# Reshaping a nanobody interface, one side chain at a time

A phenylalanine sits on a strand of the target, its aromatic ring flanked in sequence by an aspartate and a methionine. The target is a membrane protein from Fastidiosibacteraceae, and the binder is a 116-residue nanobody. Every structure and every effect on binding described here is a computer prediction, and none has been measured.

Target sequence: MQLEHEKQDTPIFVKHYKSSELTLSQQTFSHSVIITPEKIINNNWGIKSIDELNLDTIEALIELDAHIYLLGTGATSQIPPQEIIIAFARLGKSIDFMDSAAACRTFNILANEGRRVAAAIIV

Starting nanobody: QLQLVESGGGLVQAGGSLRLSCTASGSVNNMGWFRQGPGKEREFVAYIRWSGGDTYYADSVKGRFTISRDNAKNTLYLQMNSLKSEDTAVYYCAANTLLFSNFDVWGKGTRVTVSS

Structure prediction before any mutation:
Amino acid sequence: MQLEHEKQDTPIFVKHYKSSELTLSQQTFSHSVIITPEKIINNNWGIKSIDELNLDTIEALIELDAHIYLLGTGATSQIPPQEIIIAFARLGKSIDFMDSAAACRTFNILANEGRRVAAAIIV
Amino acid sequence: QLQLVESGGGLVQAGGSLRLSCTASGSVNNMGWFRQGPGKEREFVAYIRWSGGDTYYADSVKGRFTISRDNAKNTLYLQMNSLKSEDTAVYYCAANTLLFSNFDVWGKGTRVTVSS
């Protein structure tokens, strides 16, 4: 899928997403990532499916000082384990989940708006 | 300035029920209920997503509390059944005002006291 972000000014943005690979501004990965518009937080996030999420695996995302937290759940929209939602809520944070293609599009839009967004994208 | 105003709190006997309401003065997206008991940190109670209406509950209230919203009235509800003394707290409504953002607007709270 080609994303419509021809004039993306942030260091990190998503050029392409397919169910088996993700192309960021500079390179392609065949694995899940955690990103912000300024940098790649984790370029080999060892999660391949929503069922592998727990408090330990989401730690790198939840500890970021962001205003928006996105979770791309893979090829289809899936509900993450409730403990993840609750963990964010306890800190006054809100994590929103959608399929990974939608998460990539949303990430790019929010990044272009100058928003403090962090995304964990399952590939 | 967007405001959230809670109502419906009060004194109730254990085993009883209360229904809390929270009316938003403007557009909100996801909404939730939190509570703070005496000498405790604020804790999550229930959450409802704007899109799709998915709901989430803390284990301590699951099966007893029901969160819902009425978009026509711009109002969030919490139906609390089978109340226990451990449910005594100030209950806060929270919402995000920008799509996907953290909870950035909070009500002043409504007190619920559960007596034995």
């Amino acid at each position: 899928m080609q994303l419509e972000h021809e004039k993306q000014d942030t260091p990190i943005f998503v050029k392409h997403y397919k169910s088996s690979e993700l192309t960021l501004s500079q390179q392609t990965f065949s694995h899940s990532v955690i990103i912000t518009p300024e940098k790649i937080i984790n370029n080999n996030w060892g999660i391949k499916s929503i069922d592998e999420l727990n408090l330990d695996t989401i730690e790198a995302l939840i500890e970021l000082d962001a205003h928006i937290y996105l979770l791309g759940t893979g090829a289809t929209s899936q509900i993450p384990p409730q403990e993840i939602i609750i963990a964010f809520a306890r800190l006054g944070k809100s994590i929103d989940f959608m399929d990974s293609a939608a998460a990539c599009r949303t990430f790019n839009i929010l990044a272009n708006e100058g928003r403090r967004v962090a995304a964990a994208i399952i590939v | 300035q967007l405001q959230l105003v809670e109502s419906g709190g009060g004194l109730v006997q254990a085993g009883g029920s209360l229904r809390l309401s929270c009316t938003a003065s403007g557009s909100v997206n996801n909404m939730g209920w939190f509570r703070q008991g005496p000498g405790k940190e604020r804790e999550f109670v229930a959450y409802i997503r704007w899109s799709g209406g998915d709901t989430y509950y803390a284990d301590s209230v699951k099966g007893r509390f029901t969160i819902s919203r009425d978009n026509a009235k711009n109002t969030l509800y919490l139906q609390m059944n089978s109340l226990k003394s451990e449910d005594t707290a100030v209950y806060y409504c929270a919402a995000n005002t920008l799509l996907f953002s953290n909870f950035d607007v909070w009500g002043k709270g409504t007190r619920v006291t559960v007596s034995s």

Residues are numbered sequentially along each chain, without an antibody numbering scheme. At the start, the binder's Arg49 and Tyr56 rest against that phenylalanine, target Phe97. Binder Phe34, Phe44, Tyr47 and Tyr56 cover a helical surface that includes target Ile85, Ile86 and Ala89. Binder Phe100 lies in a largely nonpolar patch, while binder Asn102 and Phe103 hydrogen-bond to the target's backbone.

Each mutant makes one change to the working design, meaning the best nanobody so far.

## 1. What happens on changing aspartate 54 to asparagine?

Prediction: Computed binding is essentially unchanged, and the working design keeps its aspartate.

Binder Asp54 only grazes target Phe97, and Asn54 makes no lasting contact with the target. The change removes a negative charge while preserving shape, and that charge seems to matter little at the rim of the interface.

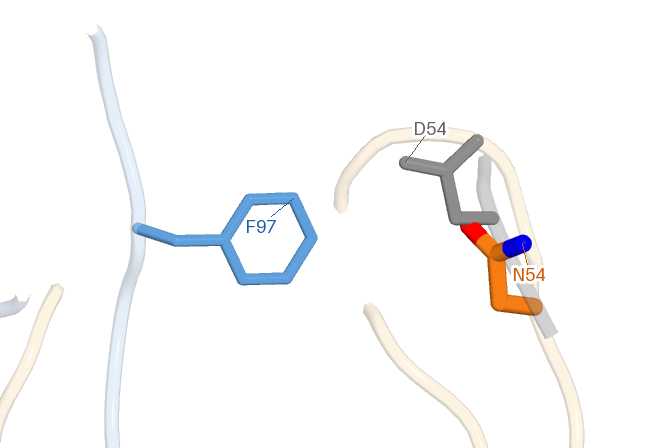
Aspartate 54 to asparagine beside target Phe97, with the old side chain in gray, the new one in orange and the target's residues in blue. Here and below, any dashes link polar atoms that lie close in one sampled model; the discussion ignores those that don't recur across predictions.

## 2. What does changing phenylalanine 103 to leucine do?

Prediction: The change is computed to be favorable, and Leu103 enters the working design.

Both residues lie against target Gly92 and share a backbone hydrogen bond with it. The differences appear elsewhere: binder Tyr47 gains contact with target Ala89, while binder Asn102 loses contact with target Tyr69. Leucine is still hydrophobic but less bulky, so it may let the nanobody settle more comfortably against the helix.

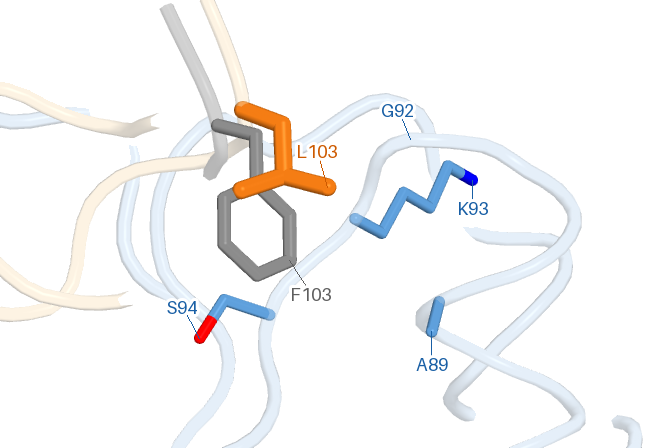
Phenylalanine 103 to leucine, with target Ala89, Gly92, Lys93 and Ser94.

## 3. How does arginine 49 to aspartate fare?

Prediction: Computed binding goes down sharply, so Arg49 stays.

Binder Arg49 leans on the ring of target Phe97. The mutant cannot be placed reliably on the target, leaving no new contacts to inspect. One possible cause is the charge reversal, which would put a carboxylate near both an aromatic face and the negatively charged target Asp96.

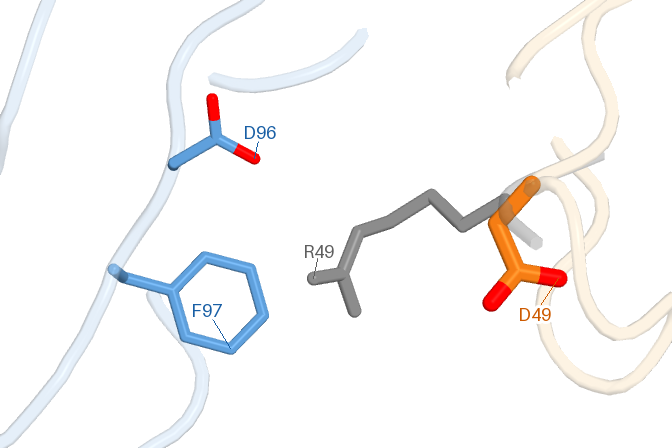
Arginine 49 to aspartate, with target Asp96 and Phe97.

## 4. What follows from changing leucine 99 to arginine?

Prediction: Computed binding stays about level, and the change is not carried forward.

Neither side chain at binder position 99 keeps up any contact with the target. Trading a hydrocarbon for a long, charged group is chemically drastic, but here it apparently has no partner to affect.

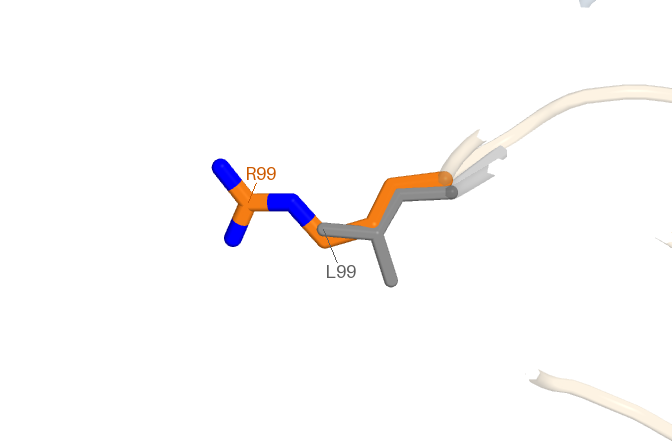
Leucine 99 to arginine, with no target residue close enough to be drawn.

## 5. What is the effect of asparagine 102 to glutamate?

Prediction: This change is predicted to weaken binding greatly, and Asn102 is retained.

Binder Asn102 hydrogen-bonds to the backbone of target Ala66 and Ser94, pairs its own backbone with that of target His67, and nestles against target His67 and Lys93. With glutamate, no dependable arrangement of the complex emerges. An amide can donate hydrogen bonds as well as accept them, whereas glutamate's longer, charged side chain only accepts, which probably suits this stretch of backbone poorly.

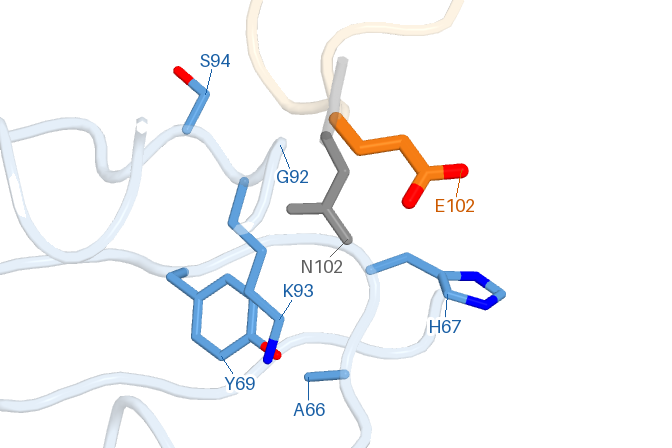
Asparagine 102 to glutamate, with target Ala66, His67, Tyr69, Gly92, Lys93 and Ser94.

## 6. What comes of changing asparagine 96 to tryptophan?

Prediction: The change is computed to be unfavorable and is set aside.

Binder Asn96 just brushes target Ser94. Trp96 spreads across target Gly92, Lys93 and Ser94 and hydrogen-bonds to the glycine's backbone. Meanwhile, binder Asn102 loses its hydrogen bonds to target His67 and Ser94, along with its contact with target Lys93. The large ring appears to win its place at the expense of a more useful neighbor.

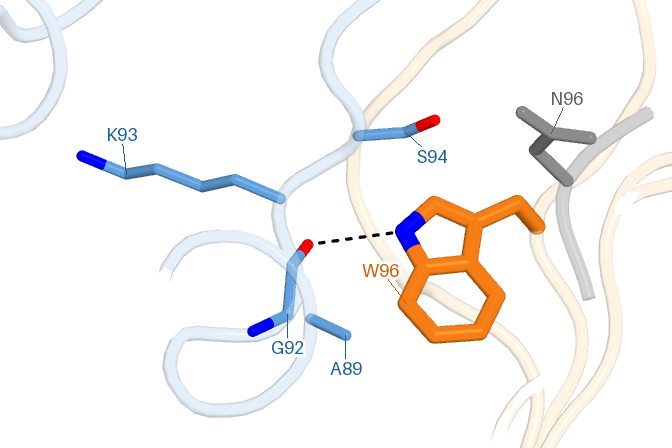
Asparagine 96 to tryptophan, with target Ala89, Gly92, Lys93 and Ser94.

## 7. How does tyrosine 47 to phenylalanine turn out?

Prediction: Computed binding goes down, and the working design keeps Tyr47.

Either ring sits against target Ile85 and Ala89, but only tyrosine has the hydroxyl that hydrogen-bonds to target Ser94. Because the packing survives, the missing bond is the likeliest explanation.

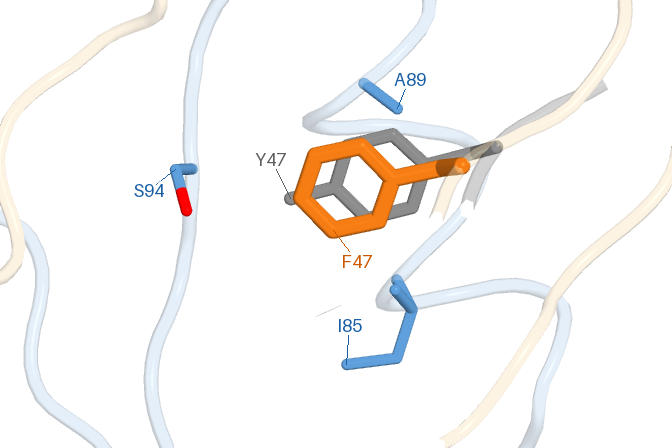
Tyrosine 47 to phenylalanine, with target Ile85, Ala89 and Ser94.

## 8. What does changing tyrosine 56 to proline do?

Prediction: The change is computed to be highly unfavorable, so Tyr56 remains.

In the working design, binder Tyr56 covers Gln82, Ile85 and Ile86 on the target helix. The proline mutant has no trustworthy position on the target. Proline both removes the broad aromatic surface and constrains the backbone, and this mutant alone cannot separate those effects.

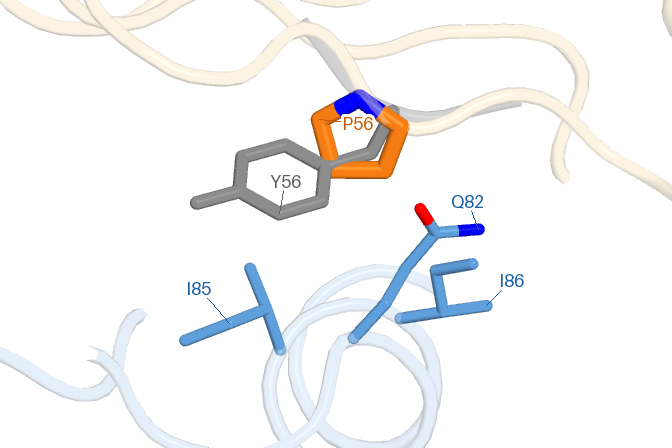
Tyrosine 56 to proline, laid onto the earlier design's pose, with target Gln82, Ile85 and Ile86.

## 9. What happens on changing leucine 103 to asparagine?

Prediction: Asparagine is predicted to weaken binding severely, and Leu103 stays.

Binder Leu103 touches target Gly92 and bonds to it backbone to backbone, whereas the mutant's placement is too uncertain to interpret. Asparagine is similar in size and could in principle make the same backbone bond, which suggests that leucine's nonpolar character is what counts.

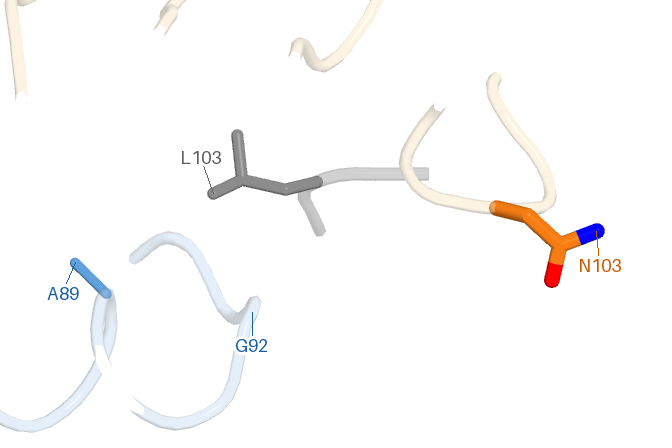
Leucine 103 to asparagine, laid onto the earlier design's pose, with target Ala89 and Gly92.

## 10. How does asparagine 96 to lysine fare?

Prediction: Computed binding goes up by a large margin, and Lys96 joins the working design.

Where asparagine scarcely reaches target Ser94, binder Lys96 lies along it, hydrogen-bonds to it and forms a salt bridge with the target's own Asp96. Nearby, binder Asn102 regains contact with target Tyr69 but loses its backbone bond to target His67, and binder Asn30 and Tyr47 give up hydrogen bonds to target Ser94.

The new interactions seem to outweigh those losses. Unlike tryptophan, lysine offers a slim, flexible chain with a positive tip that complements the target's carboxylate.

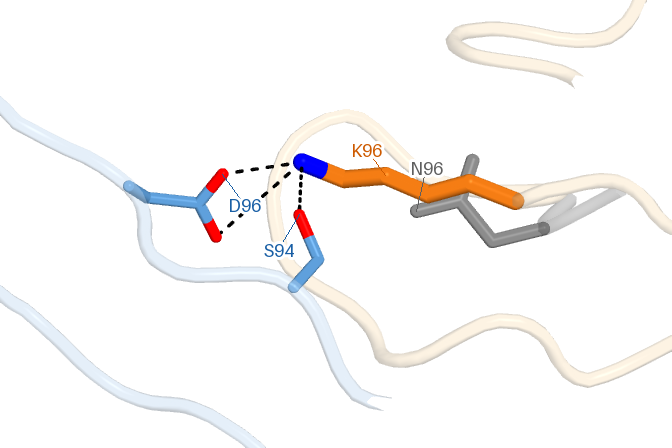
Asparagine 96 to lysine, with target Ser94 and Asp96.

## 11. What is the effect of leucine 98 to glutamate?

Prediction: Glutamate is predicted to strengthen binding, and Glu98 is carried forward.

Binder Leu98 makes only glancing contact with target Arg115, while Glu98 forms a salt bridge with it. Leucine has no way to pair with arginine's positive charge, so the new ion pair plausibly accounts for the gain.

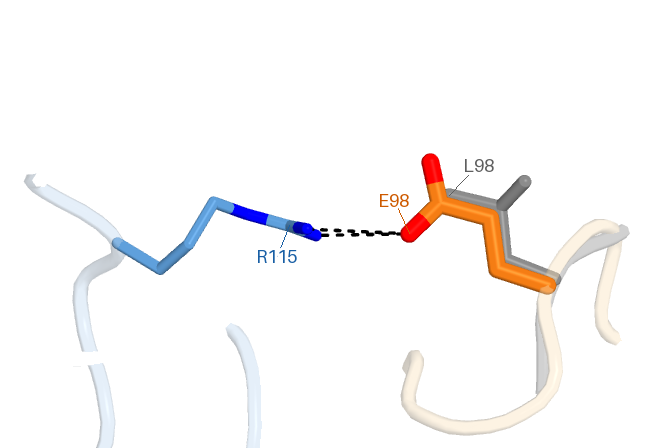
Leucine 98 to glutamate, with target Arg115.

## 12. What follows from changing tyrosine 56 to alanine?

Prediction: With alanine, predicted binding is greatly reduced, and Tyr56 is kept.

Tyrosine's coverage of target Gln82, Ile85 and Ile86 shrinks to a faint touch on Gln82. Alanine lacks proline's backbone constraint yet also fares badly, so the two mutants together point to the loss of the large ring over the target's isoleucines.

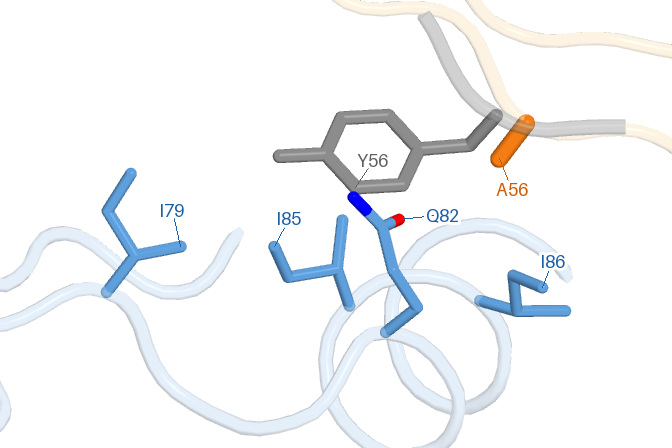
Tyrosine 56 to alanine, with target Ile79, Gln82, Ile85 and Ile86.

## 13. How does leucine 103 to glutamine turn out?

Prediction: Computed binding goes down steeply, leaving the working design as it is.

Leucine holds its place against target Gly92, but the glutamine mutant yields no convincing docked structure. Glutamine is longer and more flexible than asparagine, and its similar result strengthens the inference that a polar amide is unwelcome here.

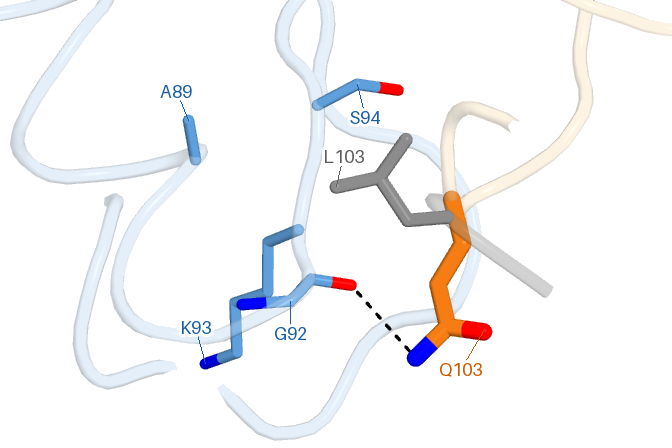
Leucine 103 to glutamine, with target Ala89, Gly92, Lys93 and Ser94.

## 14. What comes of changing asparagine 102 to serine?

Prediction: Serine is computed to be unfavorable, so Asn102 stays.

The backbone bond to target His67, present again in the working design, survives the change. The hydrogen bonds to the backbone of target Ala66 and Ser94 disappear, as does the packing against target Tyr69 and Lys93. Serine is polar too, but probably too short to bridge these two target loops.

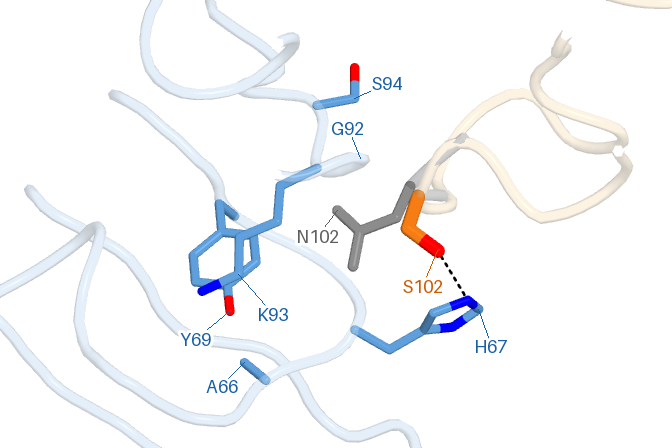
Asparagine 102 to serine, with target Ala66, His67, Tyr69, Gly92, Lys93 and Ser94.

## 15. What does changing arginine 49 to serine do?

Prediction: For this mutant, predicted binding is about unchanged, and the working design retains Arg49.

Binder Ser49 loses the contact with target Phe97 and finds no stable replacement, while binder Asn102 picks up packing against target His67. The arginine's contact therefore looks dispensable. This suggests that the earlier aspartate mutant suffers from the acid it introduces, although the two mutants come from different working designs.

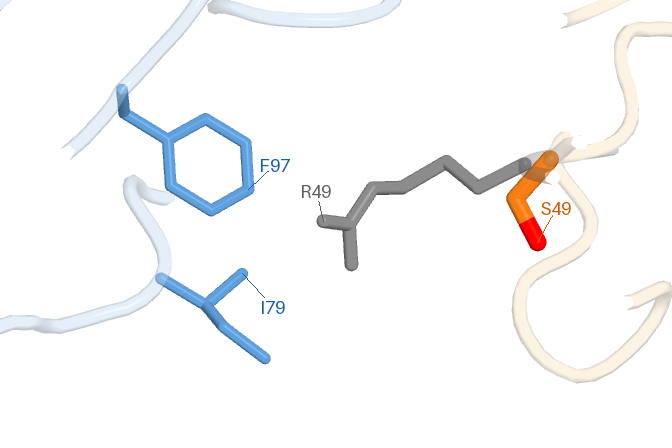
Arginine 49 to serine, with target Ile79 and Phe97.

## 16. What happens on changing leucine 103 to phenylalanine?

Prediction: Restoring the original residue is predicted to weaken binding, and Leu103 is kept.

Binder Phe103 preserves the contact and backbone bond with target Gly92 and also reaches target Ala89 and Lys93. However, binder Tyr56 loses contact with target Ile86. The bulkier ring may shift the nanobody on the helix, in keeping with the earlier preference for leucine.

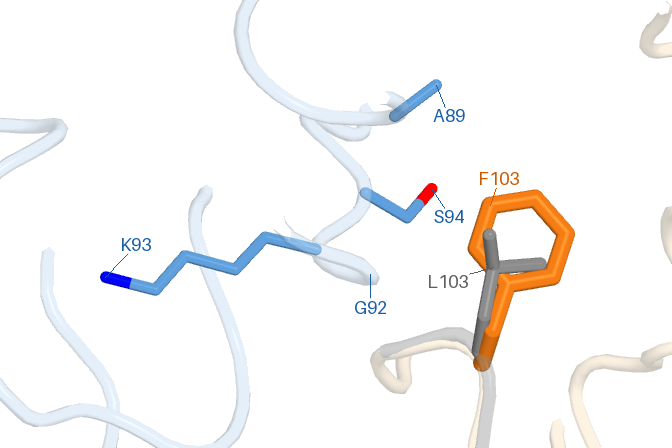
Leucine 103 to phenylalanine, with target Ala89, Gly92, Lys93 and Ser94.

## The resulting design

The best design overall is mutant 11, which combines phenylalanine 103 to leucine, asparagine 96 to lysine and leucine 98 to glutamate. Its predicted binding is greatly improved over the start, and its interface is modelled with confidence.

Final nanobody: QLQLVESGGGLVQAGGSLRLSCTASGSVNNMGWFRQGPGKEREFVAYIRWSGGDTYYADSVKGRFTISRDNAKNTLYLQMNSLKSEDTAVYYCAAKTELFSNLDVWGKGTRVTVSS

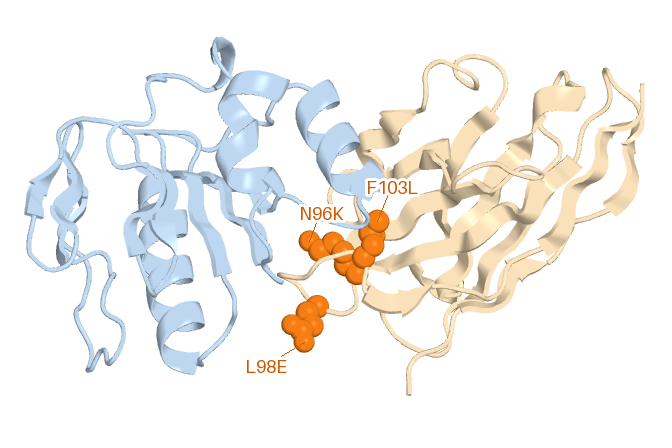
The whole final complex, with the target in pale blue, the binder in pale orange and the side chains that differ from the start as orange spheres.

## What this target wants from a binder

The predictions favor aromatic cover for the target's nonpolar surfaces. That means a large ring at binder position 56, over target Ile85 and Ile86, and tyrosine at binder position 47, though its hydroxyl is tested only before Lys96 arrives and its bond to target Ser94 is lost. Binder Phe34 and Phe44 also lie on the helix, and binder Phe100 sits among target Ile68, Leu70, Met98 and Leu110. No mutant tests these phenylalanines, so their importance is inferred from contacts alone.

Around that core, the predictions favor matched polar partners: binder Lys96 for target Ser94 and Asp96, binder Glu98 for target Arg115, and binder Asn102 for the backbone of target Ala66 and Ser94. Beside target Gly92, binder position 103 does best with the medium-sized, nonpolar leucine.

On the binder, the predictions argue against acids at 49 or 102, shortened side chains at 56 or 102, polar amides at 103, and bulky rings at 96 or 103, where added contacts come with losses elsewhere. Binder positions 54 and 99 tolerate the changes tried, as does 49 with serine.